# Nanobody substitutions against a bacterial STAS/SEC14 domain-containing protein

Target sequence: MTTVRVETEISFDKLLKAVEQLSQNDLEQLMNQVLALQARHKAPSLPKDESDLMLKISQGLPSETRKRLGKLVARRQEEKLTPEEHQELLRLTDLLEKSDAERMKHISELARIRGVSIEVLMEELGISQCAHA

Starting nanobody, numbered sequentially along the chain: QVQLQESGGGLVQAGGSLRLSCAASGNISSIYSMGWYRQAPGKEREFVAAITRRGSTNYADSVKGRFTISRDNAKNTVYLQMNSLKPEDTAVYYCASGLFLYWGQGTQVTVSS

Co-folded model of the target and the binder:
Amino acid sequence: MTTVRVETEISFDKLLKAVEQLSQNDLEQLMNQVLALQARHKAPSLPKDESDLMLKISQGLPSETRKRLGKLVARRQEEKLTPEEHQELLRLTDLLEKSDAERMKHISELARIRGVSIEVLMEELGISQCAHA
Amino acid sequence: QVQLQESGGGLVQAGGSLRLSCAASGNISSIYSMGWYRQAPGKEREFVAAITRRGSTNYADSVKGRFTISRDNAKNTVYLQMNSLKPEDTAVYYCASGLFLYWGQGTQVTVSS
Repeated sequence: MTTVRVETEISFDKLLKAVEQLSQNDLEQLMNQVLALQARHKAPSLPKDESDLMLKISQGLPSETRKRLGKLVARRQEEKLTPEEHQELLRLTDLLEKSDAERMKHISELARIRGVSIEVLMEELGISQCAHA
Repeated sequence: QVQLQESGGGLVQAGGSLRLSCAASGNISSIYSMGWYRQAPGKEREFVAAITRRGSTNYADSVKGRFTISRDNAKNTVYLQMNSLKPEDTAVYYCASGLFLYWGQGTQVTVSS
């Protein structure tokens, strides 16, 4: 592998065209180095408390639980729920409410740590997609 | 559309108690978990307590053991029983629902030393 050091300005578009000409092996090596560079820029970018809160806020119900809840809601709309499925729907709905309550707590705590209003934090995180006003 | 109305605030001596109420009206089928938040002068709103429709609760550490959130689903009303009040509990208390979609107007609680 041969490298040459060059000092010049290059447009991003020209950089992309050069990348397109790499062999598959060189492309994989470039991706690994980009990932390593990206990791160095992010780590450690947040205090542990903020990282923990961000994770808790971004978590919702597990994906399998969300899938099951969606299926039960669809079956309710078709009026096909068994009594057992009705009880499961109630239980999963309660889990959703608990998750939302915990998210509200964590959002408020993160807003205080960052010194911003809850409304500003929710906009930054993209949470209020349901809000009309 | 949901309307939340707080009541029960006022002036109280340190060590005293107050009970706040939050009555919900309108499209109550969209009301799920409910919570209390407070905002002291010059500070951002902070979480106080939350309760689900089925009664599961959580509390801020600063109020655990002193405050109790409860709910009467037949009246669509949430309560905050505040005991052993301290001057640092002085704030406007707000009721909120489901990821802050609806807020009440707030009720002032003032705790004198």

All structures and binding effects described here came from computation, and none was measured.

## Round 1: Y32K

The first substitution put lysine in place of binder Y32, a CDR1 tyrosine that had rested against E97 on a helix of the target. The variant ranked better than the starting design and became the incumbent.

K32 still lay against E97, and in CDR2 the binder's T52 and S56 gained hydrogen bonds to target D94. A flexible, positively charged side chain plausibly suited this acidic stretch better than an aromatic ring did. No salt bridge from K32 appeared, however, so the benefit may have come from general charge attraction or from a shift in how CDR2 sat.

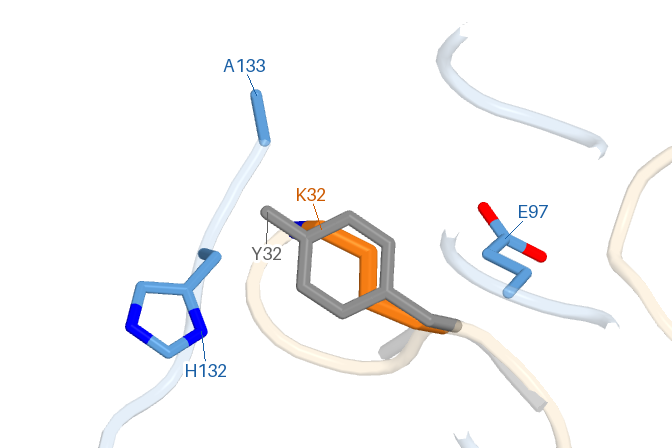
Y32K is shown beside target E97, H132 and A133, with the old side chain in gray, the new one in orange and target residues in blue. Throughout, dashed lines are the polar contacts of just the one model drawn; a bond that most other predictions lack is treated as absent in the text.

## Round 2: S56K

Binder S56, in CDR2, had formed a hydrogen bond with target D94 and leaned on target K98. With lysine in its place, computed binding went down sharply, and the incumbent stayed.

The variant could not be placed reliably on the target, so its contacts were unknown. Lysine might have seemed a natural partner for D94, but it is much longer than serine and would have brought a positive charge close to K98. Crowding, repulsion or the loss of the serine hydroxyl could each have contributed.

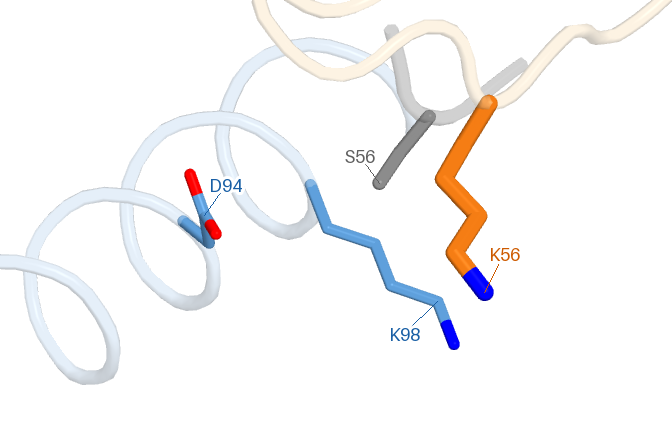
S56K is shown with target D94 and K98.

## Round 3: S56R

Arginine was tried next at binder S56, again replacing the hydroxyl that bonded to target D94 beside target K98. This variant was far inferior to the incumbent by the score and was set aside.

Once more, no dependable binding arrangement emerged. Arginine offers more hydrogen-bond donors than lysine, yet shares its long reach and positive charge. The two results suggested that this site had little tolerance for long basic side chains, although they could not separate size from charge.

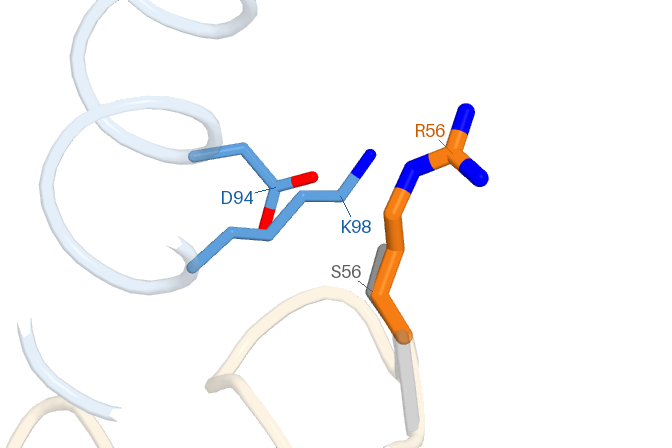
S56R, overlaid on the earlier design's pose, is shown with target D94 and K98.

## Round 4: S29L

Leucine replaced binder S29, a CDR1 residue with no persistent contact with the target. The ranking was essentially unchanged, and serine was retained.

L29 did not settle against the target either. A hydrophobic side chain generally contributes to an interface by being buried against a partner, and this one apparently had none within reach.

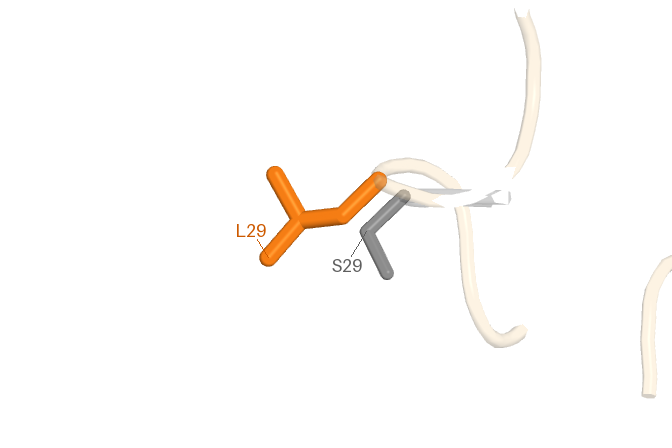
S29L is shown with no target residue near enough to be drawn.

## Round 5: T52Y

In CDR2, binder T52 had made a hydrogen bond to target D94 while nestling against target E97 and K98. Changing it to tyrosine gave a design predicted to bind much worse, leaving the incumbent in place.

The modelled complex was too uncertain to supply new contacts. Tyrosine also has a hydroxyl, but carries it at the far end of a large ring. It probably could neither reproduce the short bond to D94 nor fit where threonine had sat against the helix.

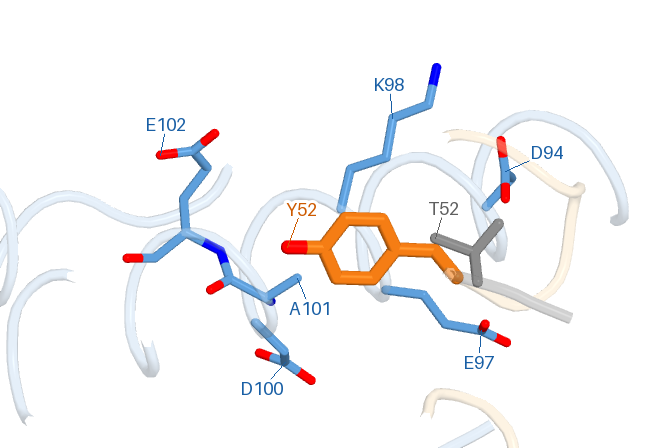
T52Y, overlaid on the earlier design's pose, is shown among target D94, E97, K98, D100, A101 and E102.

## Round 6: K32H

This round exchanged binder K32, which lay against target E97, for histidine. The result ranked worse than the incumbent, so lysine remained.

H32 touched E97 and also target H132. Elsewhere, binder S56 gained a hydrogen bond to target K98, and the backbone of binder Y59 gained one to target K105. These additions did not account for the decline. Charge offered a possible explanation: histidine is mostly neutral at physiological pH, as is tyrosine, and the positively charged lysine outranked both beside E97.

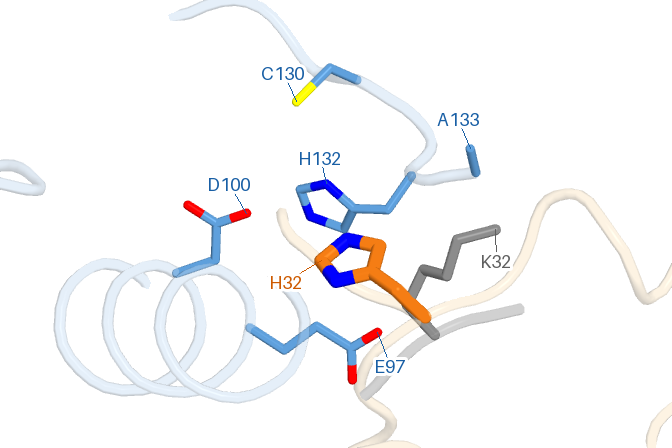
K32H is shown with target E97, D100, C130, H132 and A133.

## Round 7: T52S

Serine was substituted for binder T52, the threonine that bonded to target D94 and fitted against target E97 and K98. Computed binding fell steeply, and threonine was kept.

No trustworthy placement was found, even though serine preserves the hydroxyl and lacks only a methyl group. That methyl may have filled space against the helix, or threonine's branching may have held the hydroxyl and the loop in position. Taken with T52Y, the result pointed to a close requirement for shape, which neither a larger nor a smaller hydroxyl-bearing residue met.

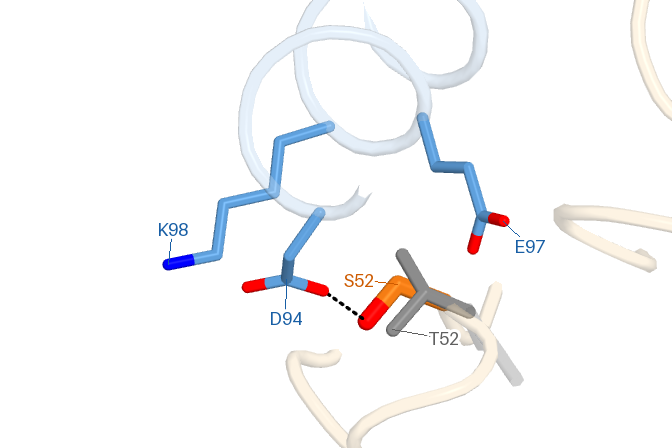
T52S is shown with target D94, E97 and K98.

## Round 8: L99F

Binder L99, in CDR3, had been in contact with target R103. Phenylalanine at this position proved superior by the score, and the design carrying Y32K/L99F became the incumbent.

F99 kept the contact with R103 and extended to target M104, I107, M122 and I127. The larger, flat ring seemed to cover a hydrophobic patch that leucine had left unused. The variant came out ahead even though binder K43 now lay near target R112, a potentially repulsive pairing of positive charges.

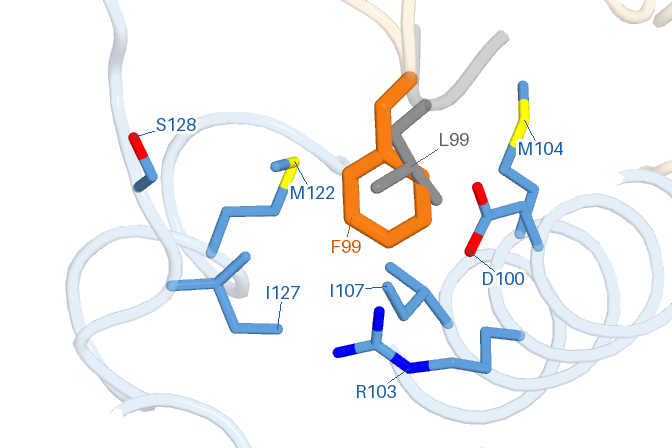
L99F is shown with target D100, R103, M104, I107, M122, I127 and S128.

## Round 9: F99I

Isoleucine then took the place of binder F99, whose ring had spanned target R103, M104, I107, M122 and I127. The substitution was expected to hurt binding and was not carried forward.

I99 reached only target D100 and R103, leaving the methionines and isoleucines of the patch behind. In the framework, binder E44 lost contact with target R112 and G115, while binder K43 moved away from R112. Hydrophobic character alone was apparently insufficient, since isoleucine, like leucine, lacked the reach of the ring.

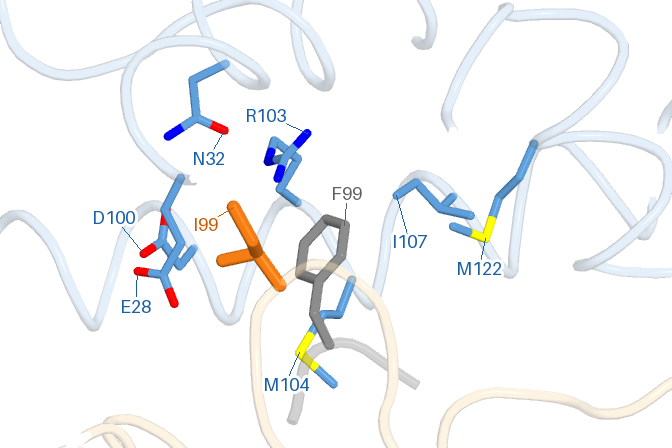
F99I is shown with target E28, N32, D100, R103, M104, I107 and M122.

## Round 10: F99G

Glycine removed the side chain of binder F99 altogether, taking away the ring that lay on target R103 and the adjoining hydrophobic patch. The design ranked worse, and phenylalanine stayed.

G99 only grazed target M104 and M122, and binder K43 and E44 both drew away from target R112. Lost hydrophobic burial was the likeliest cause, perhaps compounded by a more flexible CDR3. Of the residues tried here, only phenylalanine had covered the patch.

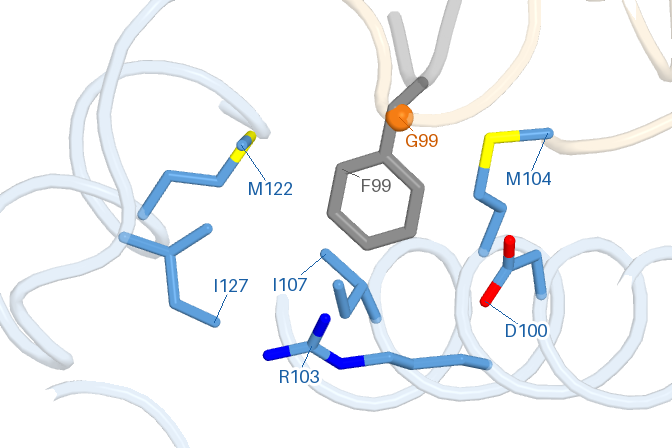
F99G is shown with target D100, R103, M104, I107, M122 and I127.

## Round 11: N58V

Binder N58, in CDR2, had formed a hydrogen bond with target E102. When valine replaced it, computed binding went up, and Y32K/N58V/L99F became the incumbent.

V58 gave up that bond but settled against target K98, A101, E102 and K105. Binder D61 gained a salt bridge to K105, binder E44 traded target R112 and G115 for S117, and binder K43 was no longer close to R112. Even a charged helix presents nonpolar surface, here the alanine and the carbon stems of lysine and glutamate. Covering that surface was probably worth more than a hydrogen bond that water could replace, though the accompanying changes in charge pairing may also have helped.

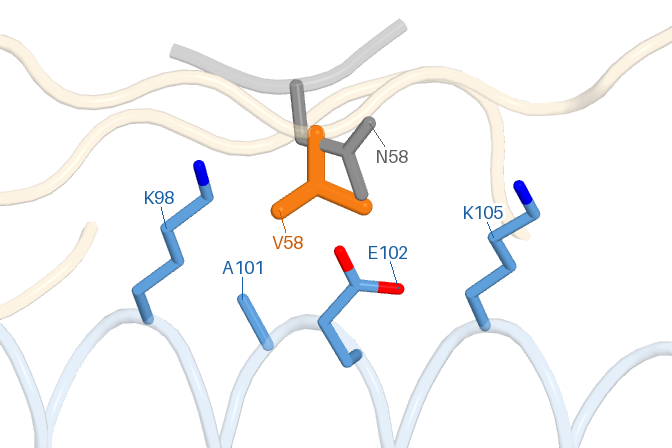
N58V is shown with target K98, A101, E102 and K105.

## Round 12: R54S

The CDR2 arginine at binder position 54, which had lain along target L90 and D94, was changed to serine. Predicted binding held about level, so the incumbent kept R54.

S54 no longer reached L90 but formed a hydrogen bond to D94. The new bond may have offset the lost packing, or the position may simply have contributed little. Its positive charge appeared dispensable despite the neighboring aspartate.

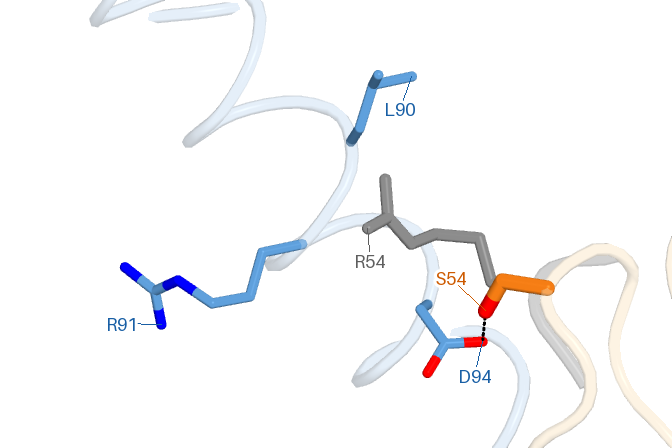
R54S is shown with target L90, R91 and D94.

## Round 13: S33N

Binder S33, in CDR1, had only brushed target E97 before being replaced by asparagine. The variant was neither superior nor inferior by the score to any clear degree, and it was not adopted.

N33 pressed against E97 and made a hydrogen bond to its backbone, while binder F99 lost contact with target D100. The gain and loss may have cancelled. A new hydrogen bond also often brings little net benefit, because both partners must first shed water.

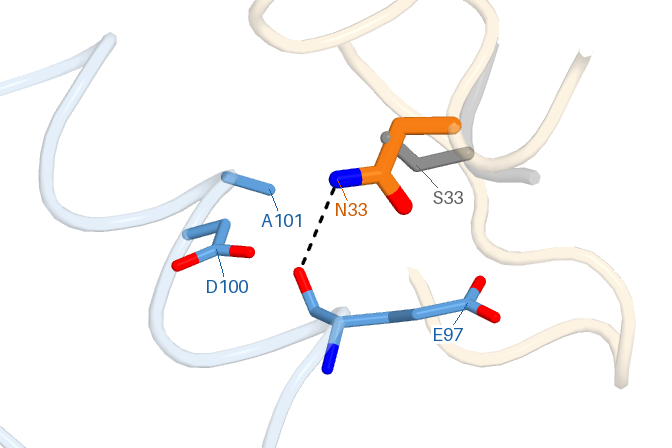
S33N is shown with target E97, D100 and A101.

## Round 14: Y59F

Binder Y59, in CDR2, had used its backbone to form a hydrogen bond with target K105. Changing it to phenylalanine left computed binding much as it was, and tyrosine remained.

F59 made the same backbone bond. The substitution removed only the ring's hydroxyl, which had no apparent role at the interface.

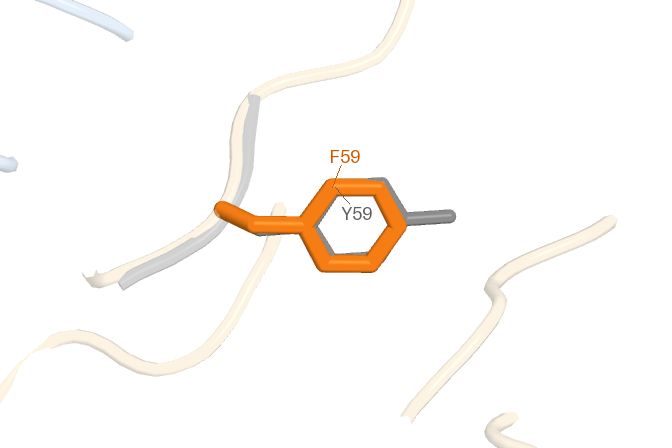
Y59F is shown with no target residue close enough to appear.

## Round 15: R53T

Threonine replaced binder R53, a CDR2 residue that had engaged target E97 through packing, a salt bridge and a backbone hydrogen bond. The two designs ranked about equally, and the incumbent stood.

T53 preserved the backbone bond and made a side-chain hydrogen bond to E97 in place of the salt bridge. The shorter polar contact seemed an adequate exchange, which suggested that a positive charge was not required here.

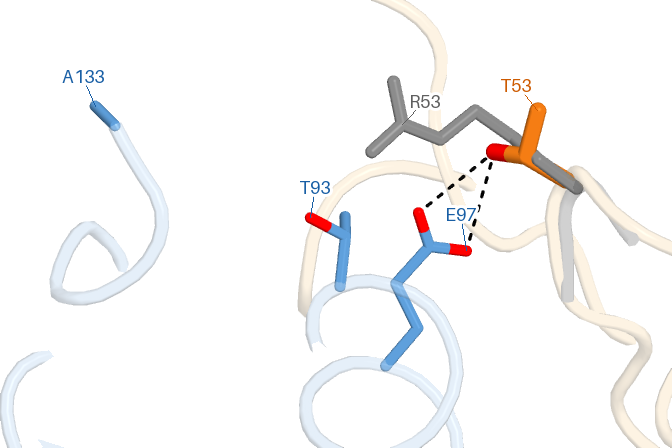
R53T is shown with target T93, E97 and A133.

## The best design and what the target favored

The best design carried Y32K/N58V/L99F. It was predicted to bind far better than the starting nanobody, and its interface was modelled with confidence.

Final sequence: QVQLQESGGGLVQAGGSLRLSCAASGNISSIKSMGWYRQAPGKEREFVAAITRRGSTVYADSVKGRFTISRDNAKNTVYLQMNSLKPEDTAVYYCASGFFLYWGQGTQVTVSS

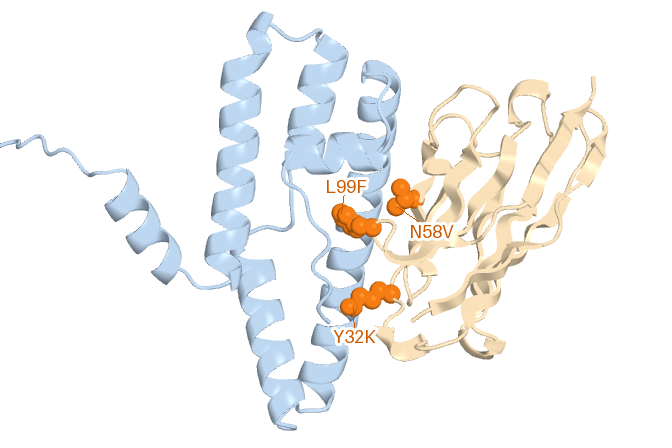
The whole final complex is shown with the target in pale blue, the binder in pale orange and the side chains that differ from the start as orange spheres.

Along the target helix from D94 to K105, the predictions favored compact, closely fitting side chains in CDR2: threonine at binder position 52 and serine at 56, both bonded to D94, and valine at 58 over the nonpolar surface around A101. In CDR1, they preferred lysine at 32, beside target E97. On the hydrophobic patch around target M104, M122 and I127, they favored phenylalanine at binder position 99. Binder F100 lay alongside on target M104 and I118, and framework residues Y37, E44, F47 and D61 extended the interface, but none of these was varied.

The predictions argued most strongly against tyrosine or serine at binder position 52 and long basic residues at 56. They also disfavored smaller side chains at 99 and neutral rings at 32. The substitutions tried at 29, 33, 53, 54 and 59 made little difference, even when they added a hydrogen bond. Overall, the predictions favored a binder that preserved the tight polar fit at D94, placed a lysine near E97 and covered the target's nonpolar surfaces with side chains of matching size.